Interviewer: The target is UPF0235 protein AMJ83_07350, from Bacteria division WOR-3.

Target sequence: MYLRIRVVPRSKQTEIKELAHNHLRVRVLSPPTDNRANKELVAILARYYNKPESSISIKKGLKSRDKLVEIQD

Starting nanobody sequence: DVQLVESGGGLVQPGGSLRLSCAASGRTFSNYAMGWFRQAPGKEREFVVAISTDGSTEDAVSLEGRFTISRDNAKNTVYLQINSLRPEDTAVYYCASGPIFRLASGSFRLIILYWGQGTLVTVSS

Designer: Every structure and binding outcome here is a computed prediction, not a measurement.

Interviewer: Numbering sequentially along each chain, the first change is G98D in CDR3, where the glycine only grazes target Thr14. Could it weaken the interaction?

Designer: Yes, it likely weakens it, so the starting design remains the baseline. The mutant has no reliable modelled position on the target, so contacts cannot tell us why. A charged side chain may be hard to accommodate here.

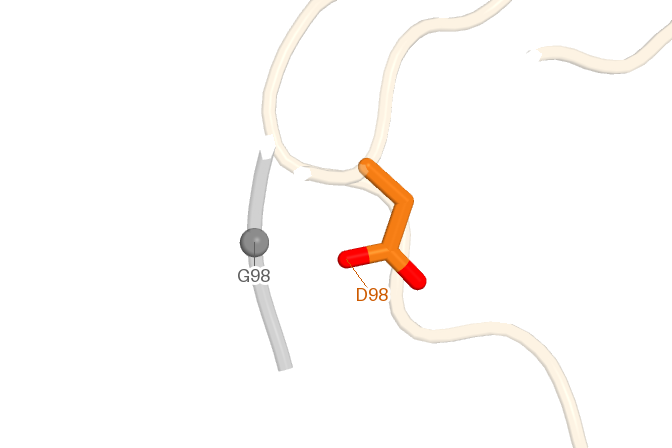
G98D, with no target residue near enough to draw; close-ups show old side chains in gray, new ones in orange and target residues in blue. Only one of the repeated predictions is pictured each time, with dashes for its possible hydrogen bonds; the text counts only contacts that most of the models share.

Interviewer: Binder Thr53, in CDR2, hydrogen-bonds to target Gln13, while Gly98 and Ile112 brush target Thr14 and Arg47. Is T53A/G98Y/I112L worth synthesizing for tighter binding?

Designer: No, it is predicted to bind worse, and its placement is uncertain. Alanine lacks threonine's hydroxyl and tyrosine could crowd the loop, but I cannot separate those effects.

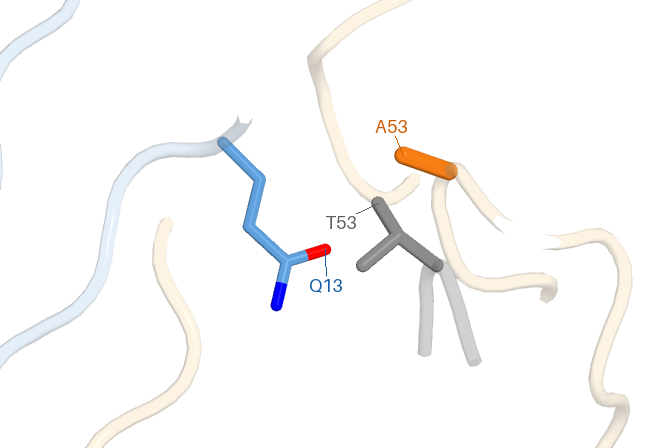
T53A beside target Gln13.

Interviewer: In CDR1, Asn31 hydrogen-bonds to target Lys12 and Thr14 and rests against Leu29. Binder Ile111 lies against target Ile16, Arg47 and Tyr48. What does N31F/I111F/I112T do to the strength of the complex?

Designer: It is predicted to weaken it, so the baseline stands. No dependable bound arrangement emerges. Two added rings may be too bulky, and phenylalanine cannot replace asparagine's side-chain hydrogen bond.

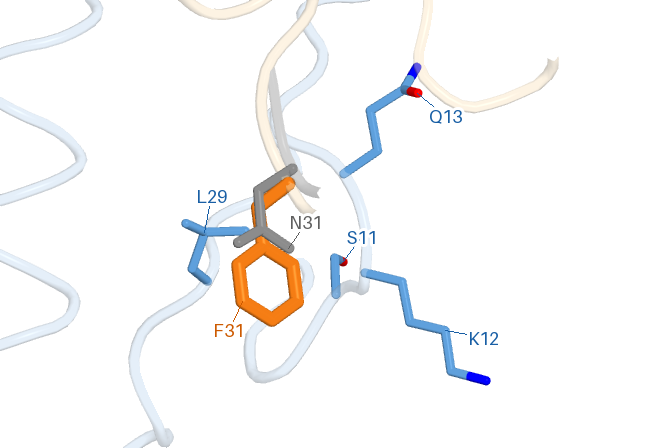
N31F with target Ser11, Lys12, Gln13 and Leu29.

Interviewer: Binder Ile100 touches target Glu15 and pairs with the Ile16 backbone. Phe101 meets target Ile16, Glu18 and Tyr48, and Leu113 meets target Arg47. What's I100G/F101I/I112L/L113V likely to do to binding?

Designer: The prediction is diminished binding, with a pose too uncertain to interpret. Glycine could loosen the stretch that pairs with the target, and the smaller side chains may cover less surface.

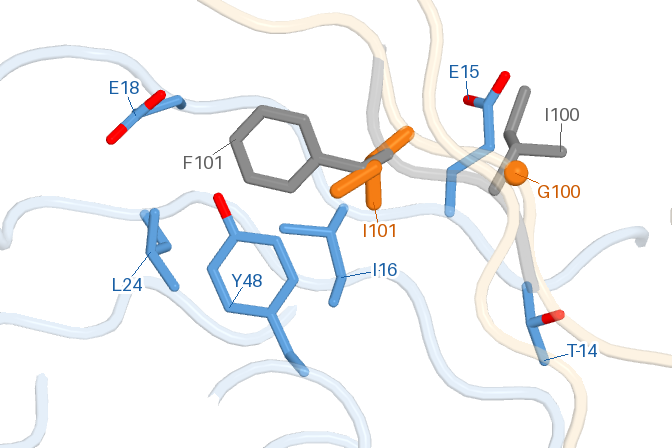
F101I and I100G with target Glu15, Ile16, Glu18 and Tyr48.

Interviewer: Ala104 in CDR3 has no consistent contact with the target. What's the likely effect of A104L?

Designer: A large predicted gain in binding, and this mutant becomes the baseline. Leu104 lies against target Glu18, Leu19 and Ala20, and its backbone hydrogen-bonds to Glu18. As the only change, it earns the credit. Its longer nonpolar side chain probably buries surface that alanine cannot reach.

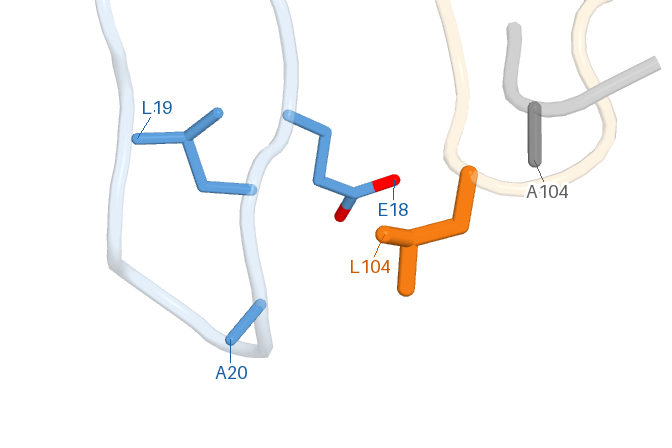
A104L with target Glu18, Leu19 and Ala20.

Interviewer: In this baseline, Phe101 also reaches target Leu24, and the Ile112 backbone hydrogen-bonds to target Arg47. Should I100V/F101V/L104P/I112V go into the affinity-maturation round?

Designer: No, it seems to undermine predicted binding severely. Pro104 loses the leucine's contacts, Val101 loses target Glu18 and Leu24, and Val112 gives up the bond to target Arg47. Binder Arg102 also loses its backbone pairing with target Glu18. Proline restricts the backbone and has no amide hydrogen, so it is a plausible culprit, though it is not isolated here.

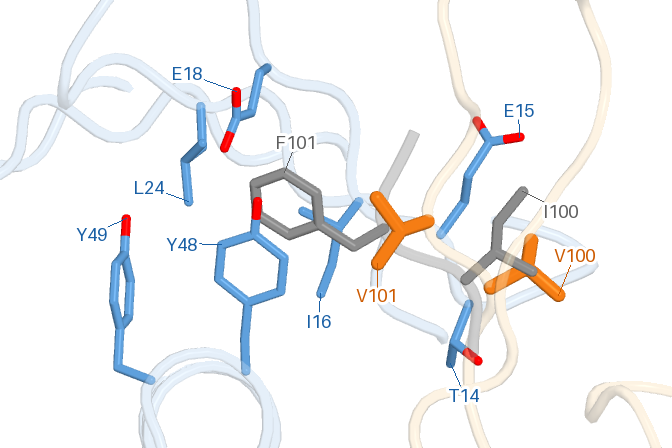
F101V and I100V with target Glu15, Ile16, Glu18, Leu24 and Tyr48.

Interviewer: Binder Pro99 sits against target Thr14 and Ile44. N31S/P99F/F101V replaces it, along with the asparagine by target Lys12 and the ring over target Ile16. Could that weaken the interaction?

Designer: Unlikely; it is predicted to strengthen it, and all three changes join the baseline. Phe99 keeps proline's partners and adds target Ile16 and Arg47, spanning strand and helix. Val101 retains target Ile16 and Tyr48, while Ser31 keeps only the bond to the target's Lys12 backbone. A large residue at 99 and a small one at 101 may share this largely nonpolar patch better.

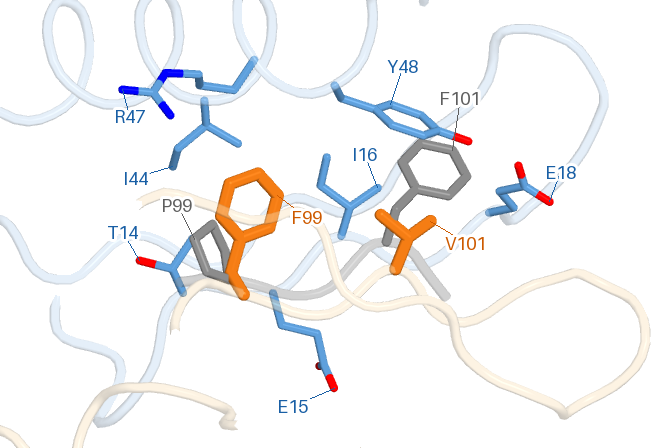
F101V and P99F with target Thr14, Ile16, Ile44, Arg47 and Tyr48.

Interviewer: T53S/I100V/L104P/I112V alters residues touching target Gln13, Glu15, Glu18 through Ala20, and Arg47. Is it worth synthesizing?

Designer: No, it is expected to bind worse. Ser53 and both new valines preserve their contacts, but Pro104 touches only target Glu18, without the hydrogen bond. That again suggests leucine's reach matters.

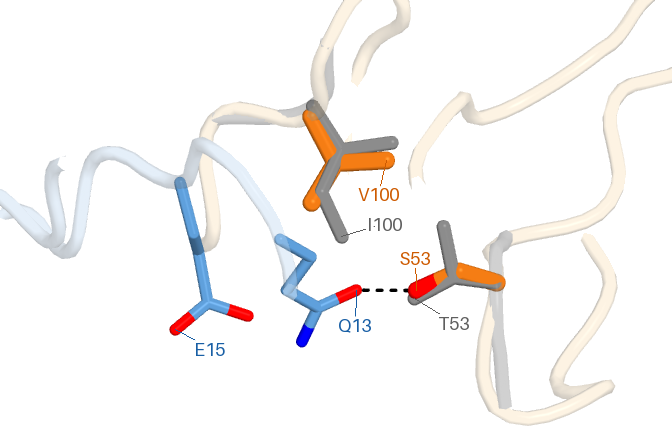
I100V and T53S with target Gln13 and Glu15.

Interviewer: Binder Arg102 forms a salt bridge with target Glu15, lies along Lys17, and pairs with the Ile16 and Glu18 backbones. Ser31 and Ile112 bond to target Lys12 and Arg47. What does S31F/R102F/I112L do to the complex?

Designer: It weakens it greatly in the prediction. Phe102 keeps the packing and backbone pairing but loses the salt bridge. Phe31 trades its hydrogen bond for contact with target Leu29, while Leu112 keeps its bond. Either lost polar interaction could contribute.

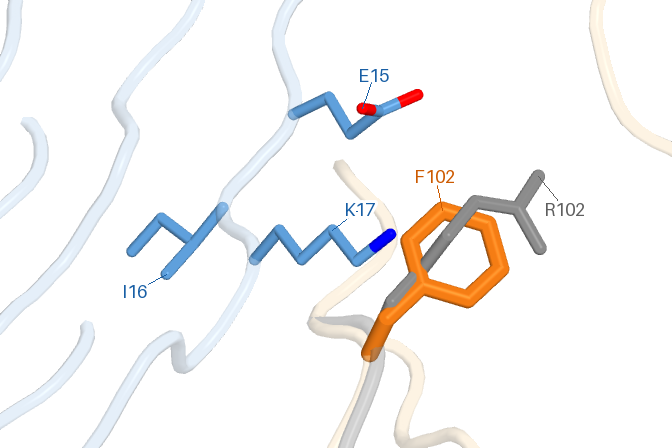
R102F with target Glu15, Ile16 and Lys17.

Interviewer: Binder Val101 nestles against target Ile16 and Tyr48. What's V101L likely to do to binding?

Designer: It is predicted to diminish it sharply, so valine stays. Leucine touches the same partners, but binder Leu104 loses target Ala20 and binder Ile111 loses target Arg47. The longer side chain may nudge the loop out of place, which would make even this conservative change costly.

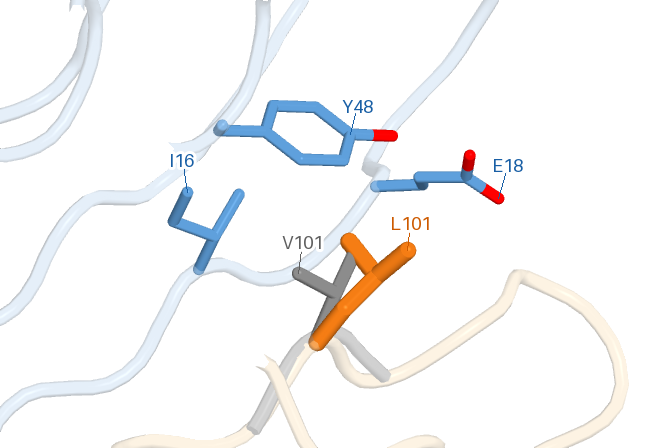
V101L with target Ile16, Glu18 and Tyr48.

Interviewer: Binder Arg109 just skims target Tyr48. Ser31 and Ile100 bond to the target's backbone, and Phe99 bridges its strand and helix. What's the likely effect of S31T/F99K/I100L/R109M?

Designer: A large loss in predicted binding, with no trustworthy pose. Putting charged lysine near target Ile16 and Ile44 could be costly, but that is chemical inference alone.

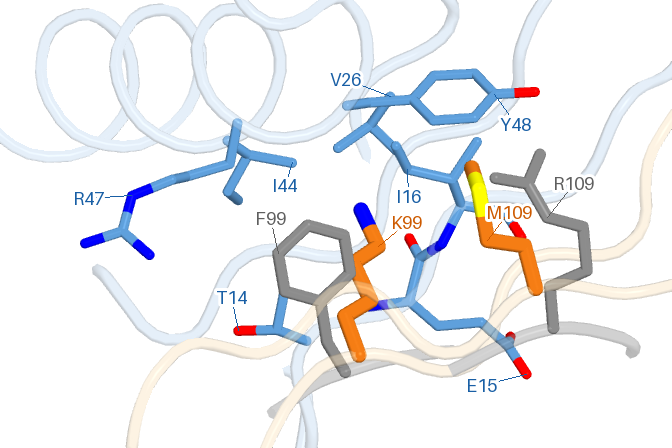
F99K and R109M laid onto the baseline's pose, with target Thr14, Ile16, Ile44, Arg47 and Tyr48.

Interviewer: Binder Leu103 hardly reaches target Glu18, while Ser31 and Arg102 engage target Lys12 and Glu15. Should S31E/R102K/L103R go into affinity maturation?

Designer: No, it seems to undermine modelled binding. Lys102 preserves arginine's contacts and Arg103 adds a salt bridge to target Glu18, but Glu31 loses serine's hydrogen bond. Surface salt bridges often give little net benefit because water already satisfies the charges, so the new one may not cover that loss.

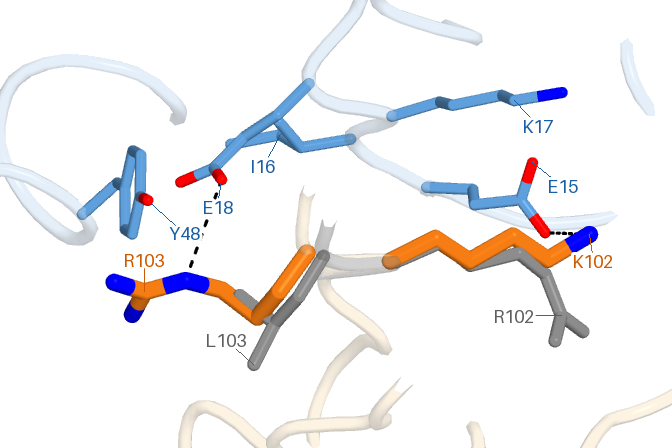
R102K and L103R with target Glu15, Ile16, Lys17 and Glu18.

Interviewer: T53L/F99S/R102V replaces the binder's partners for target Gln13, the Ile16 and Ile44 patch, and Glu15. Could it weaken the interaction?

Designer: Yes, the predicted weakening is large. Leu53 loses its hydrogen bond and Val102 the salt bridge. Ser99 hydrogen-bonds to target Thr14 and the Glu15 backbone but lets go of Ile16, Ile44 and Arg47. Those new bonds apparently cannot make up for the combined losses.

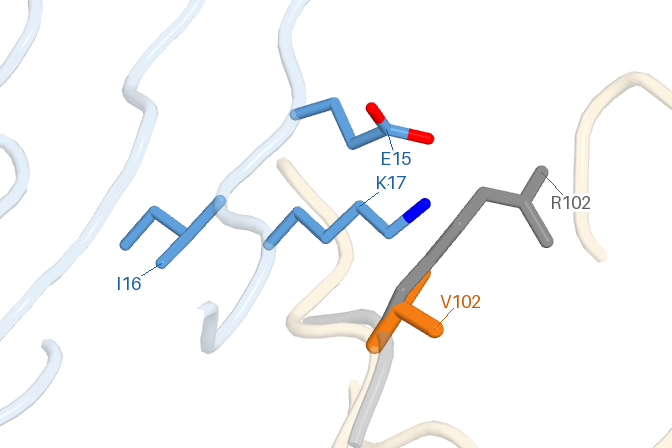
R102V with target Glu15, Ile16 and Lys17.

Interviewer: Binder Ile100 and Arg102 both touch target Glu15, Leu103 grazes target Glu18, and Ile112 bonds to target Arg47. Is I100T/R102W/L103F/I112V worth synthesizing?

Designer: Yes, it is predicted to bind better and becomes the baseline. Trp102 replaces the salt bridge with a hydrogen bond to target Glu15, keeping the packing and backbone pairing. Phe103 settles against target Glu18, and Thr100 and Val112 keep their backbone bonds. Tryptophan may suit this spot by combining a broad surface with a hydrogen-bond donor, which phenylalanine and valine lack. Still, the gain belongs to the four changes together.

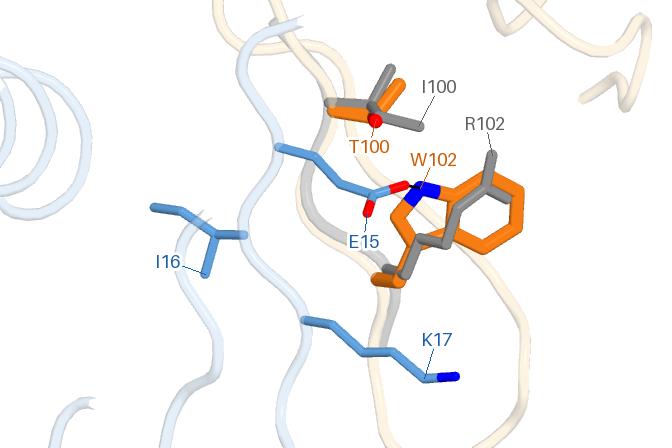
R102W and I100T with target Glu15, Ile16 and Lys17.

Interviewer: Binder Leu104 covers target Glu18 through Ala20, Ser31 and Thr100 bond to the target's backbone, and Arg109 skims target Tyr48. What does S31N/T100I/L104I/R109K do to the complex?

Designer: It is expected to weaken it. Asn31 and Ile100 keep those bonds, and Lys109 makes no lasting contact. Ile104 retains the packing but loses the backbone hydrogen bond to target Glu18. Branching close to the backbone may hinder that bond.

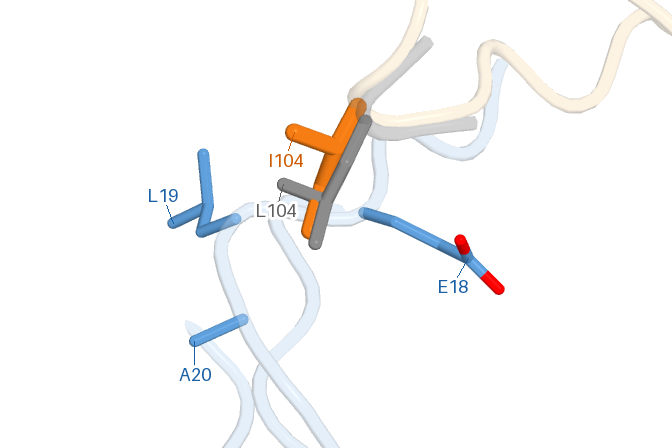
L104I with target Glu18, Leu19 and Ala20.

Interviewer: Binder Phe99 and Val101 share target Ile16, and Phe103 rests on target Glu18. What's F99L/V101F/F103Y likely to do to binding?

Designer: It is predicted to diminish it greatly, so the baseline holds. Leu99 loses target Ile16 and Arg47, and Tyr103 scarcely meets target Glu18, although Phe101 gains target Glu18 and Leu24. This fits the idea that the ring is more useful at 99 than at 101.

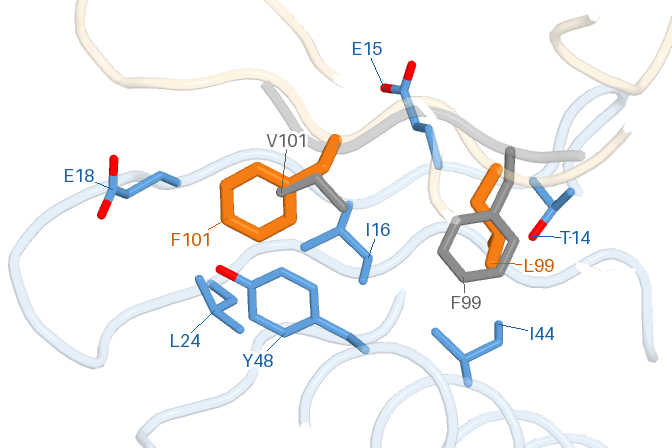
F99L and V101F with target Thr14, Ile16, Glu18, Leu24, Ile44 and Tyr48.

Interviewer: Which design is best overall?

Designer: The one carrying N31S/P99F/I100T/F101V/R102W/L103F/A104L/I112V. It is predicted to bind far better than the start, with a confidently modelled interface.

Final sequence: DVQLVESGGGLVQPGGSLRLSCAASGRTFSSYAMGWFRQAPGKEREFVVAISTDGSTEDAVSLEGRFTISRDNAKNTVYLQINSLRPEDTAVYYCASGFTVWFLSGSFRLIVLYWGQGTLVTVSS

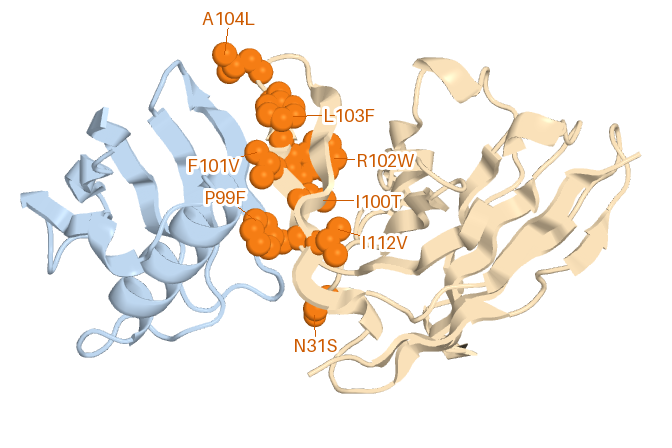
The final complex, with the target pale blue, the binder pale orange and side chains that differ from the start as orange spheres.

Interviewer: What does this target want from a binder?

Designer: The predictions favor a CDR3 that pairs its backbone, at 100 and 102, with target Ile16 and Glu18. The clearest side-chain preferences come from single changes: leucine at 104 to reach target Leu19 and Ala20, and compact valine rather than leucine at 101, against target Ile16 and Tyr48.

Combined changes suggest phenylalanine at 99 between the target's strand and helix, a large hydrogen-bond donor at 102 for target Glu15, and phenylalanine at 103 against target Glu18. Binder residues 111 to 113, all nonpolar, hold the target helix around Arg47, while small polar Ser31 and Thr53 bond to target Lys12 and Gln13.

The predictions disfavor aspartate at 98 and, less directly, tyrosine there, proline or isoleucine at 104, polar residues at 99, and aromatic or acidic residues at 31. An added salt bridge or hydrogen bond does not reliably improve predicted binding when existing contacts are lost along with it.